# Antibody Fv variants against an antibiotic biosynthesis monooxygenase

The target was the antibiotic biosynthesis monooxygenase from Candidatus Aeolococcus gillhamiae.

Target sequence: MAVAFLFEAEGADGSQYDEVMRGIGRAELDSDTPEGIISHIAGPTATGWRVVDVWESEEQAGRFYGSESFQKAASILPAMQQHSWQLHRLETYKAVRATGA

Starting heavy chain (HC) and light chain (LC), each numbered sequentially: VH: EVQLQESGPSLVKPSQTLSLTCSVTGDSFTSGAWSWIRKFPGNKLEYMGYISLGGSAYYHPSLKSRISITRDTSKNQHYLQLSSVTTEDTATYYCANKNSEYWGEGTLVTVSA VL: DIVLTQSPATLSVTPGDSVSLSCRASQSVSIFLHWYQQKSHESPRLLIKYLFNRESGIPSRFSGSGSGTDFTLSINSVETEDFGMYFCQQANALLSTFGGGTKLEIK

Predicted complex (target, then binder):
């Protein structure tokens, strides 16, 4: 069952986020995507940074978030608040990518 | 590796304030949130609260009126203060990171008249 | 508060036996369930994080399973070094909680 996660890090910024993405091999769009991820959305908030991930299953999310590579990369971030919920409905629409990868 | 060490008194009188220090070495102190956890006689663990990288503290509701968690980033230390202690606060106190991956050795604090 | 109930309270086994330790949550904790070992006079040691991810250096005889509210730590072929206390922890809420523990002891 698809599951969504919201992460918010007060005081975090885009350069820290970019460093995390480099640390897990995802500096470029769609590069080295974790197995089972459906969607990844990230951006600034008034006081920090926000990420929303959508996964095919909790198991796949747990494998990724508990992985050594992710834990090492994410260690540079301030404390995160986290929230998750099961999806009642998931629709995905195709989007044009800027890089044409 | 991150290493944590608790220090402070082993005996505190009822109604006094318990004050403990956690010293952090290894990875940068500013790379995570730091927490205090205590283990009561009988092996019960209680997550007391944590301080975020930005310096905001979050506390267990049952302790909120008498707990303070603070830090000094220049010394790589964070601190626990628990006021108005009773014999029910007798426990082994641990410092740890927010996700409880790294734990200090623990320090037994006895509250006794 | 999310209550974690561990059972059995004590599990007596012979080295070489395979065992399962139960943790049940009062409500769903999503993927935010971790397992710890604590031996006498030592601090807790993280074994399994995020349901089933073994921490670096943890032997493969340890594995985690479960979902939602029912979780299991399995030890395949218990070794003498495995005796001690085992705790589960939920980190789904802003402030986490721990189970009451299971003591694994030699028969």
């Amino acid at each position: 069952m698809a599951v969504a996660f919201l992460f918010e890090a007060e005081g975090a910024d885009g350069s820290q986020y970019d460093e995390v993405m480099r640390g897990i091999g995802r500096a470029e769009l769609d590069s080295d995507t974790p197995e089972g991820i459906i969607s990844h959305i990230a951006g600034p908030t008034a006081t920090g940074w926000r990420v929303v991930d959508v996964w095919e299953s909790e198991e796949q999310a747990g494998r990724f978030y508990g992985s050594e590579s992710f834990q090492k990369a994410a260690s540079i971030l301030p404390a995160m608040q986290q929230h998750s919920w099961q999806l009642h409905r998931l629709e995905t629409y195709k989007a044009v990518r800027a890089t044409g990868a | 590796e991150v290493q944590l060490q608790e220090s402070g008194p082993s005996l505190v009188k009822p109604s006094q304030t318990l004050s403990l220090t956690c010293s952090v070495t290894g990875d940068s102190f500013t790379s995570g949130a730091w927490s205090w956890i205590r283990k009561f006689p009988g092996n019960k663990l209680e997550y007391m609260g944590y301080i975020s990288l930005g310096g905001s503290a979050y506390y267990h509701p049952s302790l909120k009126s008498r707990i303070s968690i603070t830090r000094d980033t220049s010394k790589n230390q964070h601190y626990l203060q628990l006021s108005s202690v009773t014999t029910e606060d007798t426990a082994t106190y641990y410092c740890a990171n927010k996700n409880s991956e790294y734990w200090g050795e623990g320090t037994l604090v006895t509250v006794s008249a | 508060d999310i209550v974690l109930t561990q059972s059995p309270a004590t599990l007596s086994v012979t080295p070489g036996d395979s065992v399962s330790l139960s943790c049940r949550a009062s409500q769903s904790v999503s993927i935010f369930l971790h397992w710890y070992q604590q031996k006498s006079h030592e601090s807790p040691r993280l074994l399994i994080k995020y349901l089933f991810n073994r921490e670096s250096g943890i032997p493969s005889r340890f594995s985690g399973s479960g979902s939602g509210t029912d979780f299991t730590l399995s030890i395949n072929s218990v070794e003498t070094e495995d005796f001690g206390m085992y705790f589960c922890q939920q980190a789904n809420a802003l402030l986490s909680t721990f189970g009451g523990g299971t003591k694994l002891e030699i028969k």

All structures and binding outcomes described here were computed rather than measured.

## LC Ser30→Ala and LC Tyr50→Thr

Applied to the starting design, which served as the first template, LC Ser30→Ala with LC Tyr50→Thr was predicted to be detrimental to binding. Ser30, in CDR-L1, had hydrogen-bonded to target Glu58 and Ser84, while Tyr50, in CDR-L2, had rested against the target helix at Tyr65 and Gly66. The variant could not be placed reliably on the target. Glycine leaves a helix surface exposed for a ring to cover, and threonine may have been too short to do so, though the two mutations could not be judged separately. Neither was kept.

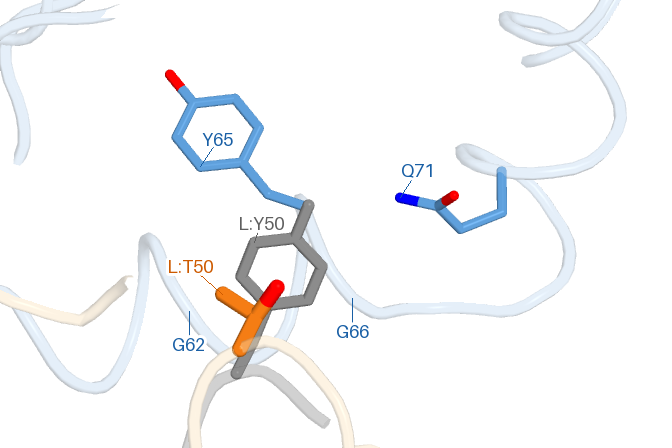
LC Tyr50→Thr beside target Gly62, Tyr65, Gly66 and Gln71, with the old side chain gray, the new one orange and target residues blue. The close-ups each come from a single predicted structure, whose polar contacts are dashed; the text goes by what most predictions agree on, which may be fewer bonds.

## HC Ser56→Thr and HC Asn99→Thr

With HC Ser56→Thr and HC Asn99→Thr in place, the binder matched the template in predicted binding. Ser56, in CDR-H2, had only grazed target Glu10, and threonine found no stable partner. In CDR-H3, Thr99 brushed target Gln71 just as Asn99 had. Exchanging small polar residues at the rim apparently mattered little, and the template was unchanged.

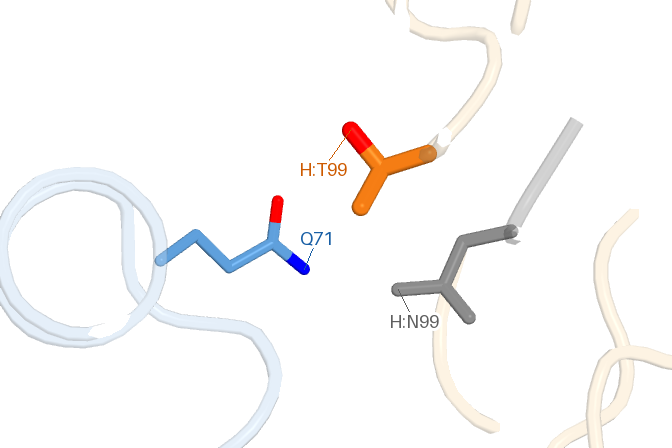
HC Asn99→Thr beside target Gln71.

## LC Phe32→Asn

The LC Phe32→Asn variant was predicted to bind the target worse. This CDR-L1 phenylalanine had lain against target Phe5 and Gln82, both on strands, and without it no dependable binding arrangement emerged. A small polar amide probably could not replace the broad nonpolar face that the ring offered to target Phe5. Phe32 was retained.

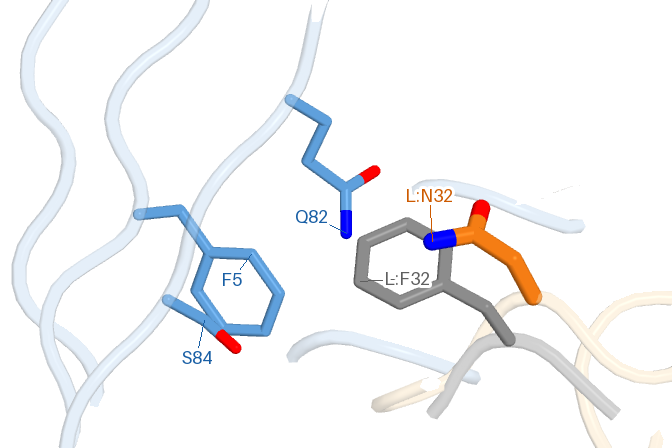
LC Phe32→Asn with target Phe5, Gln82 and Ser84.

## HC Asn99→Gly and LC Asn53→Val

Together, HC Asn99→Gly and LC Asn53→Val were predicted to be beneficial for binding. Gly99 gave up a marginal contact with target Gln71. In CDR-L2, Asn53 had hydrogen-bonded to the backbone of target Gly62 and touched Gly66, whereas valine sat against target Arg63, whose side chain has a nonpolar stem.

Elsewhere, the framework residue LC Lys49 gained a hydrogen bond to the backbone of target Gly66, and LC Ile31 lost its packing against target Gly62 and Tyr65. The LC may have settled more favorably along the helix, but neither mutation could be credited alone. This variant became the template.

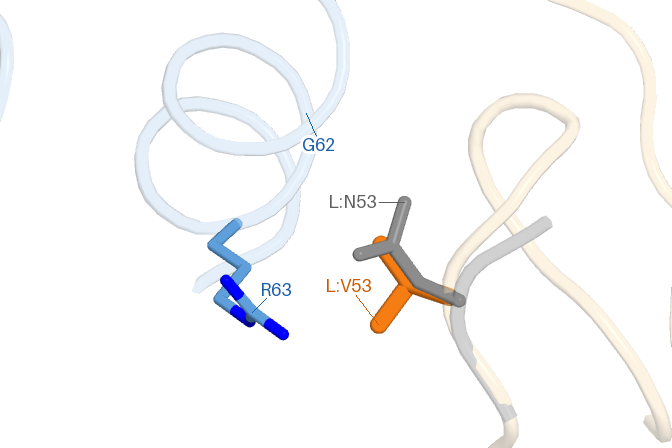
LC Asn53→Val near target Gly62 and Arg63, with the old binder superimposed on the new pose.

## HC Ser56→Tyr and LC Ser30→Gly

Carrying HC Ser56→Tyr and LC Ser30→Gly, the binder outperformed the template in the prediction. Ser56 had made no lasting contact, but tyrosine reached target Leu77 and Pro78, a nonpolar stretch of loop well suited to an aromatic ring. Gly30 surrendered the serine's remaining hydrogen bond, to target Ser84, and stayed only loosely in touch with that residue. LC Val53 also picked up contact with target Gly62.

The new loop packing was a plausible source of the gain, and the Ser30 hydrogen bond seemed dispensable in this setting. Both mutations were carried forward.

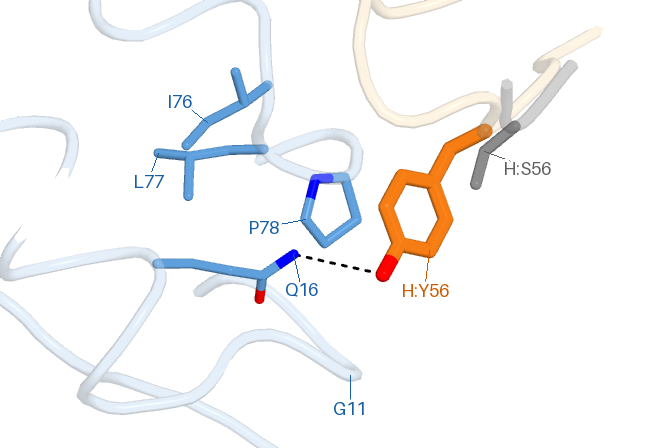
HC Ser56→Tyr with target Gly11, Gln16, Ile76, Leu77 and Pro78.

## HC Leu53→Ser and LC Tyr50→Leu

The variant combining HC Leu53→Ser and LC Tyr50→Leu was predicted to bind far worse. Leu53, in CDR-H2, had packed against target Ser75 and Ile76 and shared a backbone-to-backbone hydrogen bond with Ser75. Tyr50 had covered target Gly62, Tyr65 and Gly66 and hydrogen-bonded to Gln71.

The modelled complex became too uncertain to assign new contacts. Serine removed nonpolar bulk from one chain, while leucine removed a flat ring and its hydroxyl from the other. Either loss could have been responsible, and the template stood.

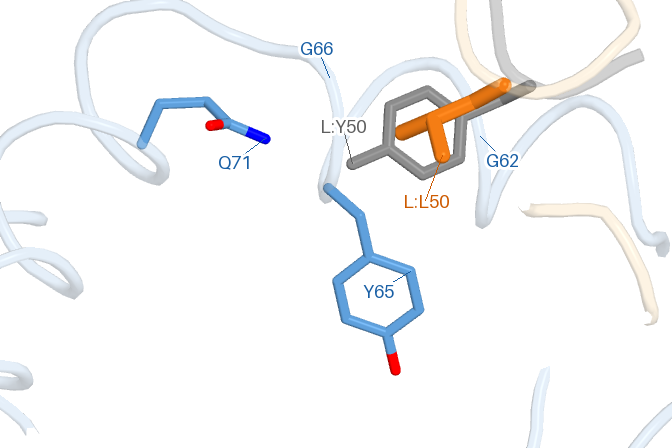
LC Tyr50→Leu with target Gly62, Tyr65, Gly66 and Gln71.

## HC Tyr50→His and LC Val53→Pro

Applied to the template, HC Tyr50→His with LC Val53→Pro was predicted to be strongly detrimental. HC Tyr50, in CDR-H2, had only skimmed target Ala79, whereas Val53 had fitted against target Gly62 and Arg63. No credible docking remained. Proline restricts the backbone and lacks an amide hydrogen, so it may have distorted CDR-L2, although histidine could also have disturbed packing within the antibody. Both were discarded.

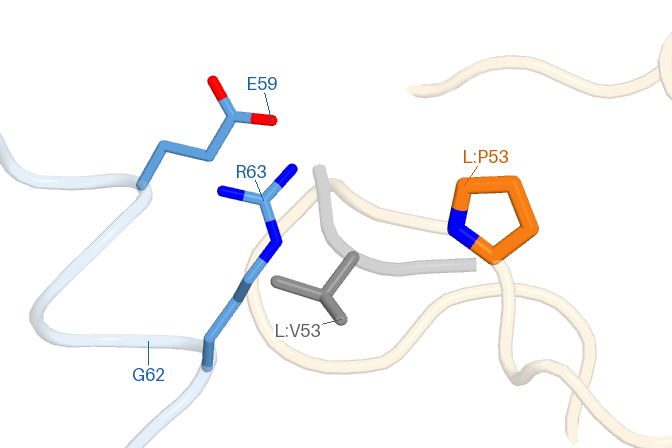
LC Val53→Pro near target Glu59, Gly62 and Arg63, with the variant superimposed on the earlier design's pose.

## LC Phe52→Ser and LC Val53→Ile

With LC Phe52→Ser and LC Val53→Ile in place, the binder was predicted to underperform the template by a wide margin. These CDR-L2 neighbors had lined the target helix, Phe52 against Glu58 and Glu59 and Val53 against Gly62 and Arg63. The variant's position on the target was left unresolved. Removing the ring was the larger chemical change and perhaps the likelier cause, but crowding by isoleucine could not be excluded. The template was kept.

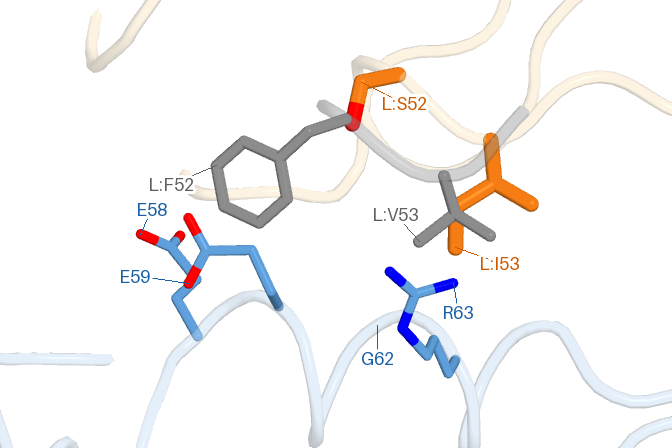
LC Phe52→Ser and LC Val53→Ile with target Glu58, Glu59, Gly62 and Arg63.

## LC Ala91→Ser and LC Asn92→Leu

The variant with LC Ala91→Ser and LC Asn92→Leu was predicted to bind better. In CDR-L3, Ser91 preserved the backbone hydrogen bond that alanine had made to target Gln82. Asn92 had scarcely met that glutamine, but Leu92 packed against it and added a second hydrogen bond through its own backbone.

The pair thus seemed to hold this strand residue more firmly, with the main chain supplying the polar contacts and leucine the nonpolar cover. Both mutations entered the template.

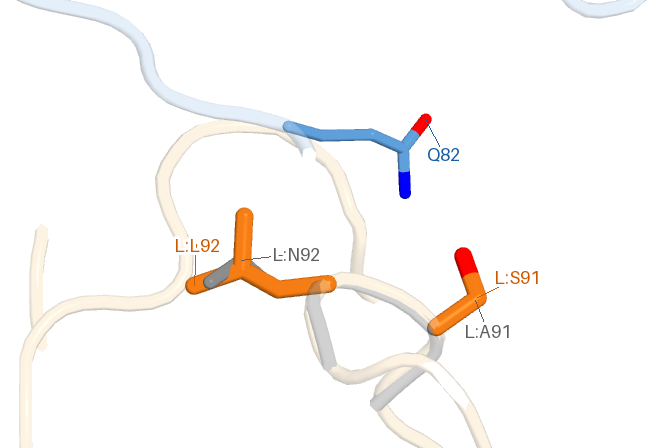
LC Ala91→Ser and LC Asn92→Leu around target Gln82.

## HC Gly32→Asn and LC Phe32→Asn

In combination, HC Gly32→Asn and LC Phe32→Asn were predicted to be severely detrimental to binding. Gly32, in CDR-H1, had made only glancing contact with target Ser75, while Phe32 still lay against target Phe5 and Gln82. No trustworthy complex was obtained. The LC mutation had already lowered predicted binding by itself, so loss of the ring probably contributed again. Because the template had since changed, the larger drop could not be pinned on the HC mutation. Neither was adopted.

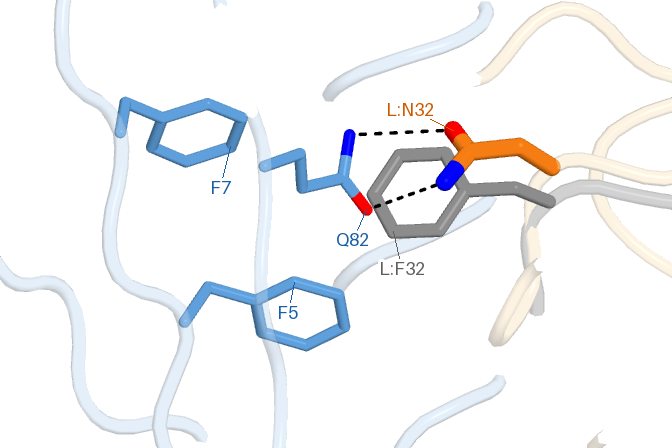
LC Phe32→Asn with target Phe5, Phe7 and Gln82.

## HC Ser52→Arg and HC Tyr56→Phe

With HC Ser52→Arg and HC Tyr56→Phe, the binder fell far below the template in predicted binding. Ser52, in CDR-H2, had lightly touched target Ser75 and Leu77. Tyr56, besides covering target Leu77 and Pro78, by now hydrogen-bonded to target Gln16.

The variant found no well-defined placement. Phenylalanine kept the ring but lacked the hydroxyl for that bond, and arginine may have been too large to fit beside the loop. The two effects were not separated, and the template remained.

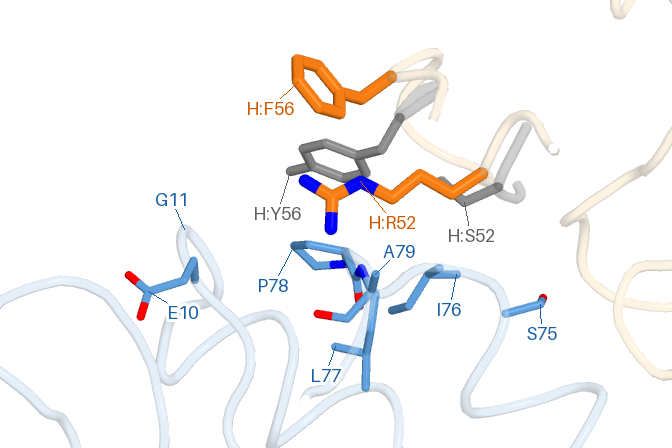
HC Ser52→Arg and HC Tyr56→Phe near target Ser75, Leu77 and Pro78, with the variant overlaid on the earlier design's pose.

## HC Tyr58→Phe and LC Ile31→Thr

The variant pairing HC Tyr58→Phe with LC Ile31→Thr was predicted to bind much worse. Tyr58, in CDR-H2, had packed against target Pro78 and Ala79 and hydrogen-bonded to the Ala79 backbone. Ile31, in CDR-L1, had bridged target Phe5 on a strand and Glu58 and Ala61 on the helix.

The mutated binder could not be docked with any certainty. Although both changes looked conservative, one removed a hydrogen-bonding hydroxyl and the other put a smaller, polar group into a largely nonpolar contact. Either might explain the drop, and both were rejected.

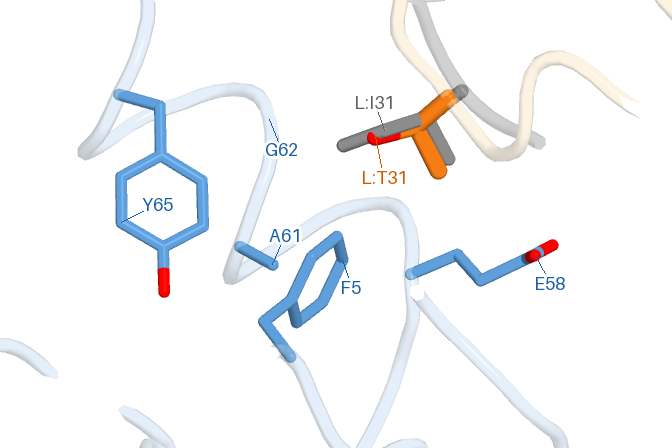
LC Ile31→Thr among target Phe5, Glu58, Ala61, Gly62 and Tyr65, with the variant overlaid on the earlier design's pose.

## LC Leu51→Lys

Applied alone, LC Leu51→Lys was predicted to be beneficial for binding. This CDR-L2 leucine had made no persistent target contact, whereas lysine formed a salt bridge with target Glu58. Its long, positively charged side chain suited the acidic Glu58–Glu59 stretch of the helix. With no other mutation involved, the gain belonged to this substitution, most likely through the new charge pair. Lys51 joined the template.

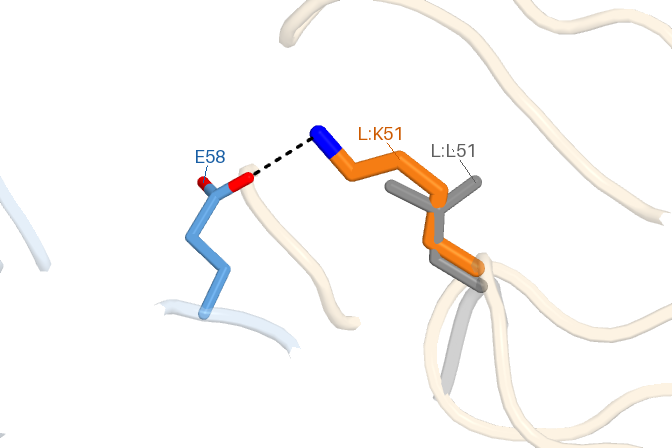
LC Leu51→Lys beside target Glu58.

## HC Ser52→Asn and HC Ser100→Leu

With HC Ser52→Asn and HC Ser100→Leu in place, the binder was predicted to underperform the template. Ser52 had sat loosely against target Ser75, Ile76 and Leu77, and asparagine gained a hydrogen bond to the Leu77 backbone. However, HC Tyr56 lost both its bond to target Gln16 and its packing against target Leu77 and Pro78. Position 100, in CDR-H3, had no consistent target contact with either residue.

The new hydrogen bond apparently did not make up for the lost tyrosine contacts, although an indirect effect of Leu100 remained possible. The template was unchanged.

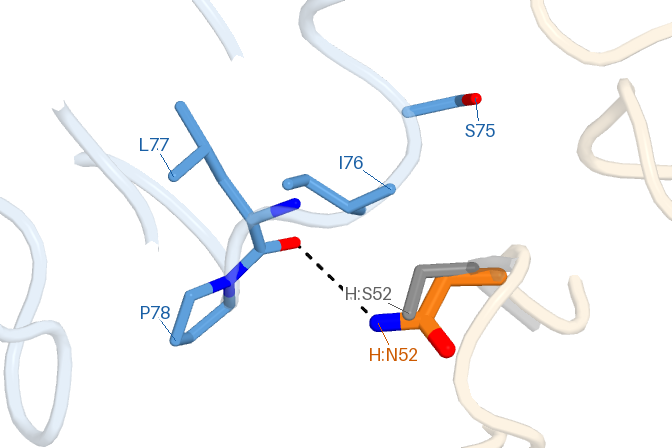
HC Ser52→Asn with target Ser75, Ile76, Leu77 and Pro78.

## HC Ser52→Gly and HC Gly54→Arg

The variant with HC Ser52→Gly and HC Gly54→Arg was predicted to bind far worse. Gly52 lost the serine's light contacts with target Ser75, Ile76 and Leu77. Gly54 had grazed target Ser75 and Ile76, while arginine merely brushed target Gly11.

The binder shifted on the target. HC Leu53 lost its backbone bond to target Ser75, and HC Tyr56 lost its contacts with target Gln16 and Leu77. Moving a glycine and adding a bulky charge may have changed how CDR-H2 sat against the target. Neither mutation was kept.

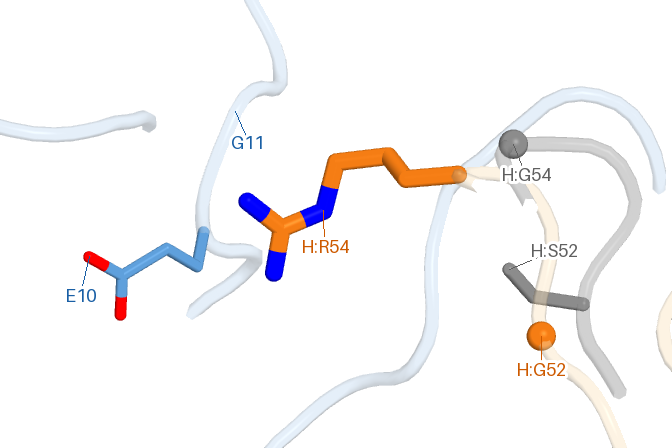
HC Ser52→Gly and HC Gly54→Arg near target Glu10 and Gly11, with the old binder overlaid on the new pose.

## HC Ala33→Ile

On its own, HC Ala33→Ile was predicted to be detrimental to binding. In CDR-H1, isoleucine turned alanine's faint contact with target Ser75 into real packing, and HC Asp27 gained a salt bridge with target Lys72. Yet HC Leu53 lost its backbone bond to target Ser75, and HC Tyr56 lost its hold on target Gln16 and Leu77. The added bulk probably eased CDR-H2 away from contacts worth more than those gained. Ala33 was retained.

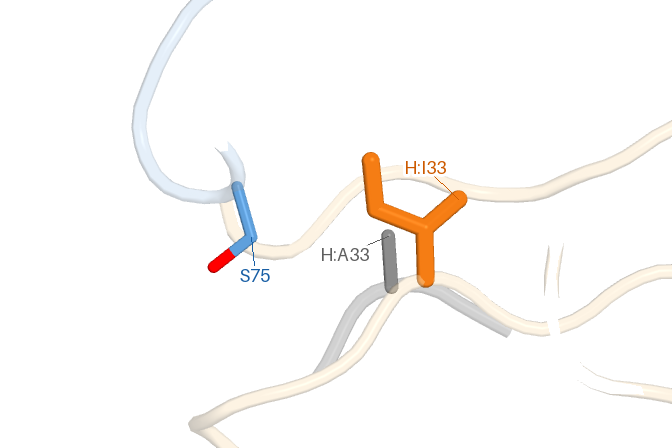
HC Ala33→Ile beside target Ser75.

## The final design

The best design was the template completed by LC Leu51→Lys. It also carried HC Ser56→Tyr and Asn99→Gly, and LC Ser30→Gly, Asn53→Val, Ala91→Ser and Asn92→Leu. It was predicted to bind far better than the starting design, and its interface was modelled with confidence.

Final sequences: VH: EVQLQESGPSLVKPSQTLSLTCSVTGDSFTSGAWSWIRKFPGNKLEYMGYISLGGYAYYHPSLKSRISITRDTSKNQHYLQLSSVTTEDTATYYCANKGSEYWGEGTLVTVSA VL: DIVLTQSPATLSVTPGDSVSLSCRASQSVGIFLHWYQQKSHESPRLLIKYKFVRESGIPSRFSGSGSGTDFTLSINSVETEDFGMYFCQQSLALLSTFGGGTKLEIK

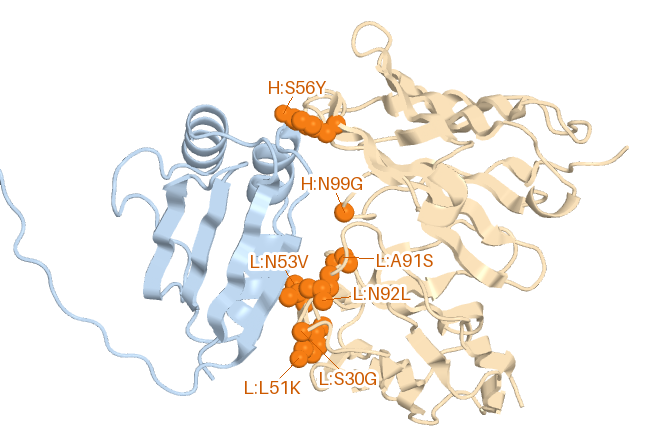
The whole final complex, with the target pale blue, the binder pale orange and side chains that differ from the start as orange spheres.

## What the predictions favored against this target

Along the target helix from Glu58 to Gly66, the predictions favored aromatic rings at LC 50 and 52, a compact valine at LC 53, and a lysine at LC 51 to pair with target Glu58. LC Lys49 added a hydrogen bond to the helix backbone. On the strands, they favored nonpolar cover of target Phe5 by LC Ile31 and Phe32, and a grip on target Gln82 through the backbone of LC 91 and 92, with leucine at 92.

From target Ser75 to Ala79, the preferred arrangement had leucine at HC 53 and tyrosines at HC 56 and 58, which combined ring packing with hydrogen bonds to target Gln16 and the Ala79 backbone. HC Ser31 bonded to target Ser75 through its backbone, and LC Leu94 also packed against target Ala79.

The predictions argued against shrinking the contacting rings, removing those tyrosine hydroxyls, replacing HC Ser52, or adding bulk at HC 33 or 54. Only LC Phe32→Asn, LC Leu51→Lys and HC Ala33→Ile were tested alone, so the other preferences were less certain. Overall, new contacts were favored when they left the CDR-H2 hold on the target loop intact.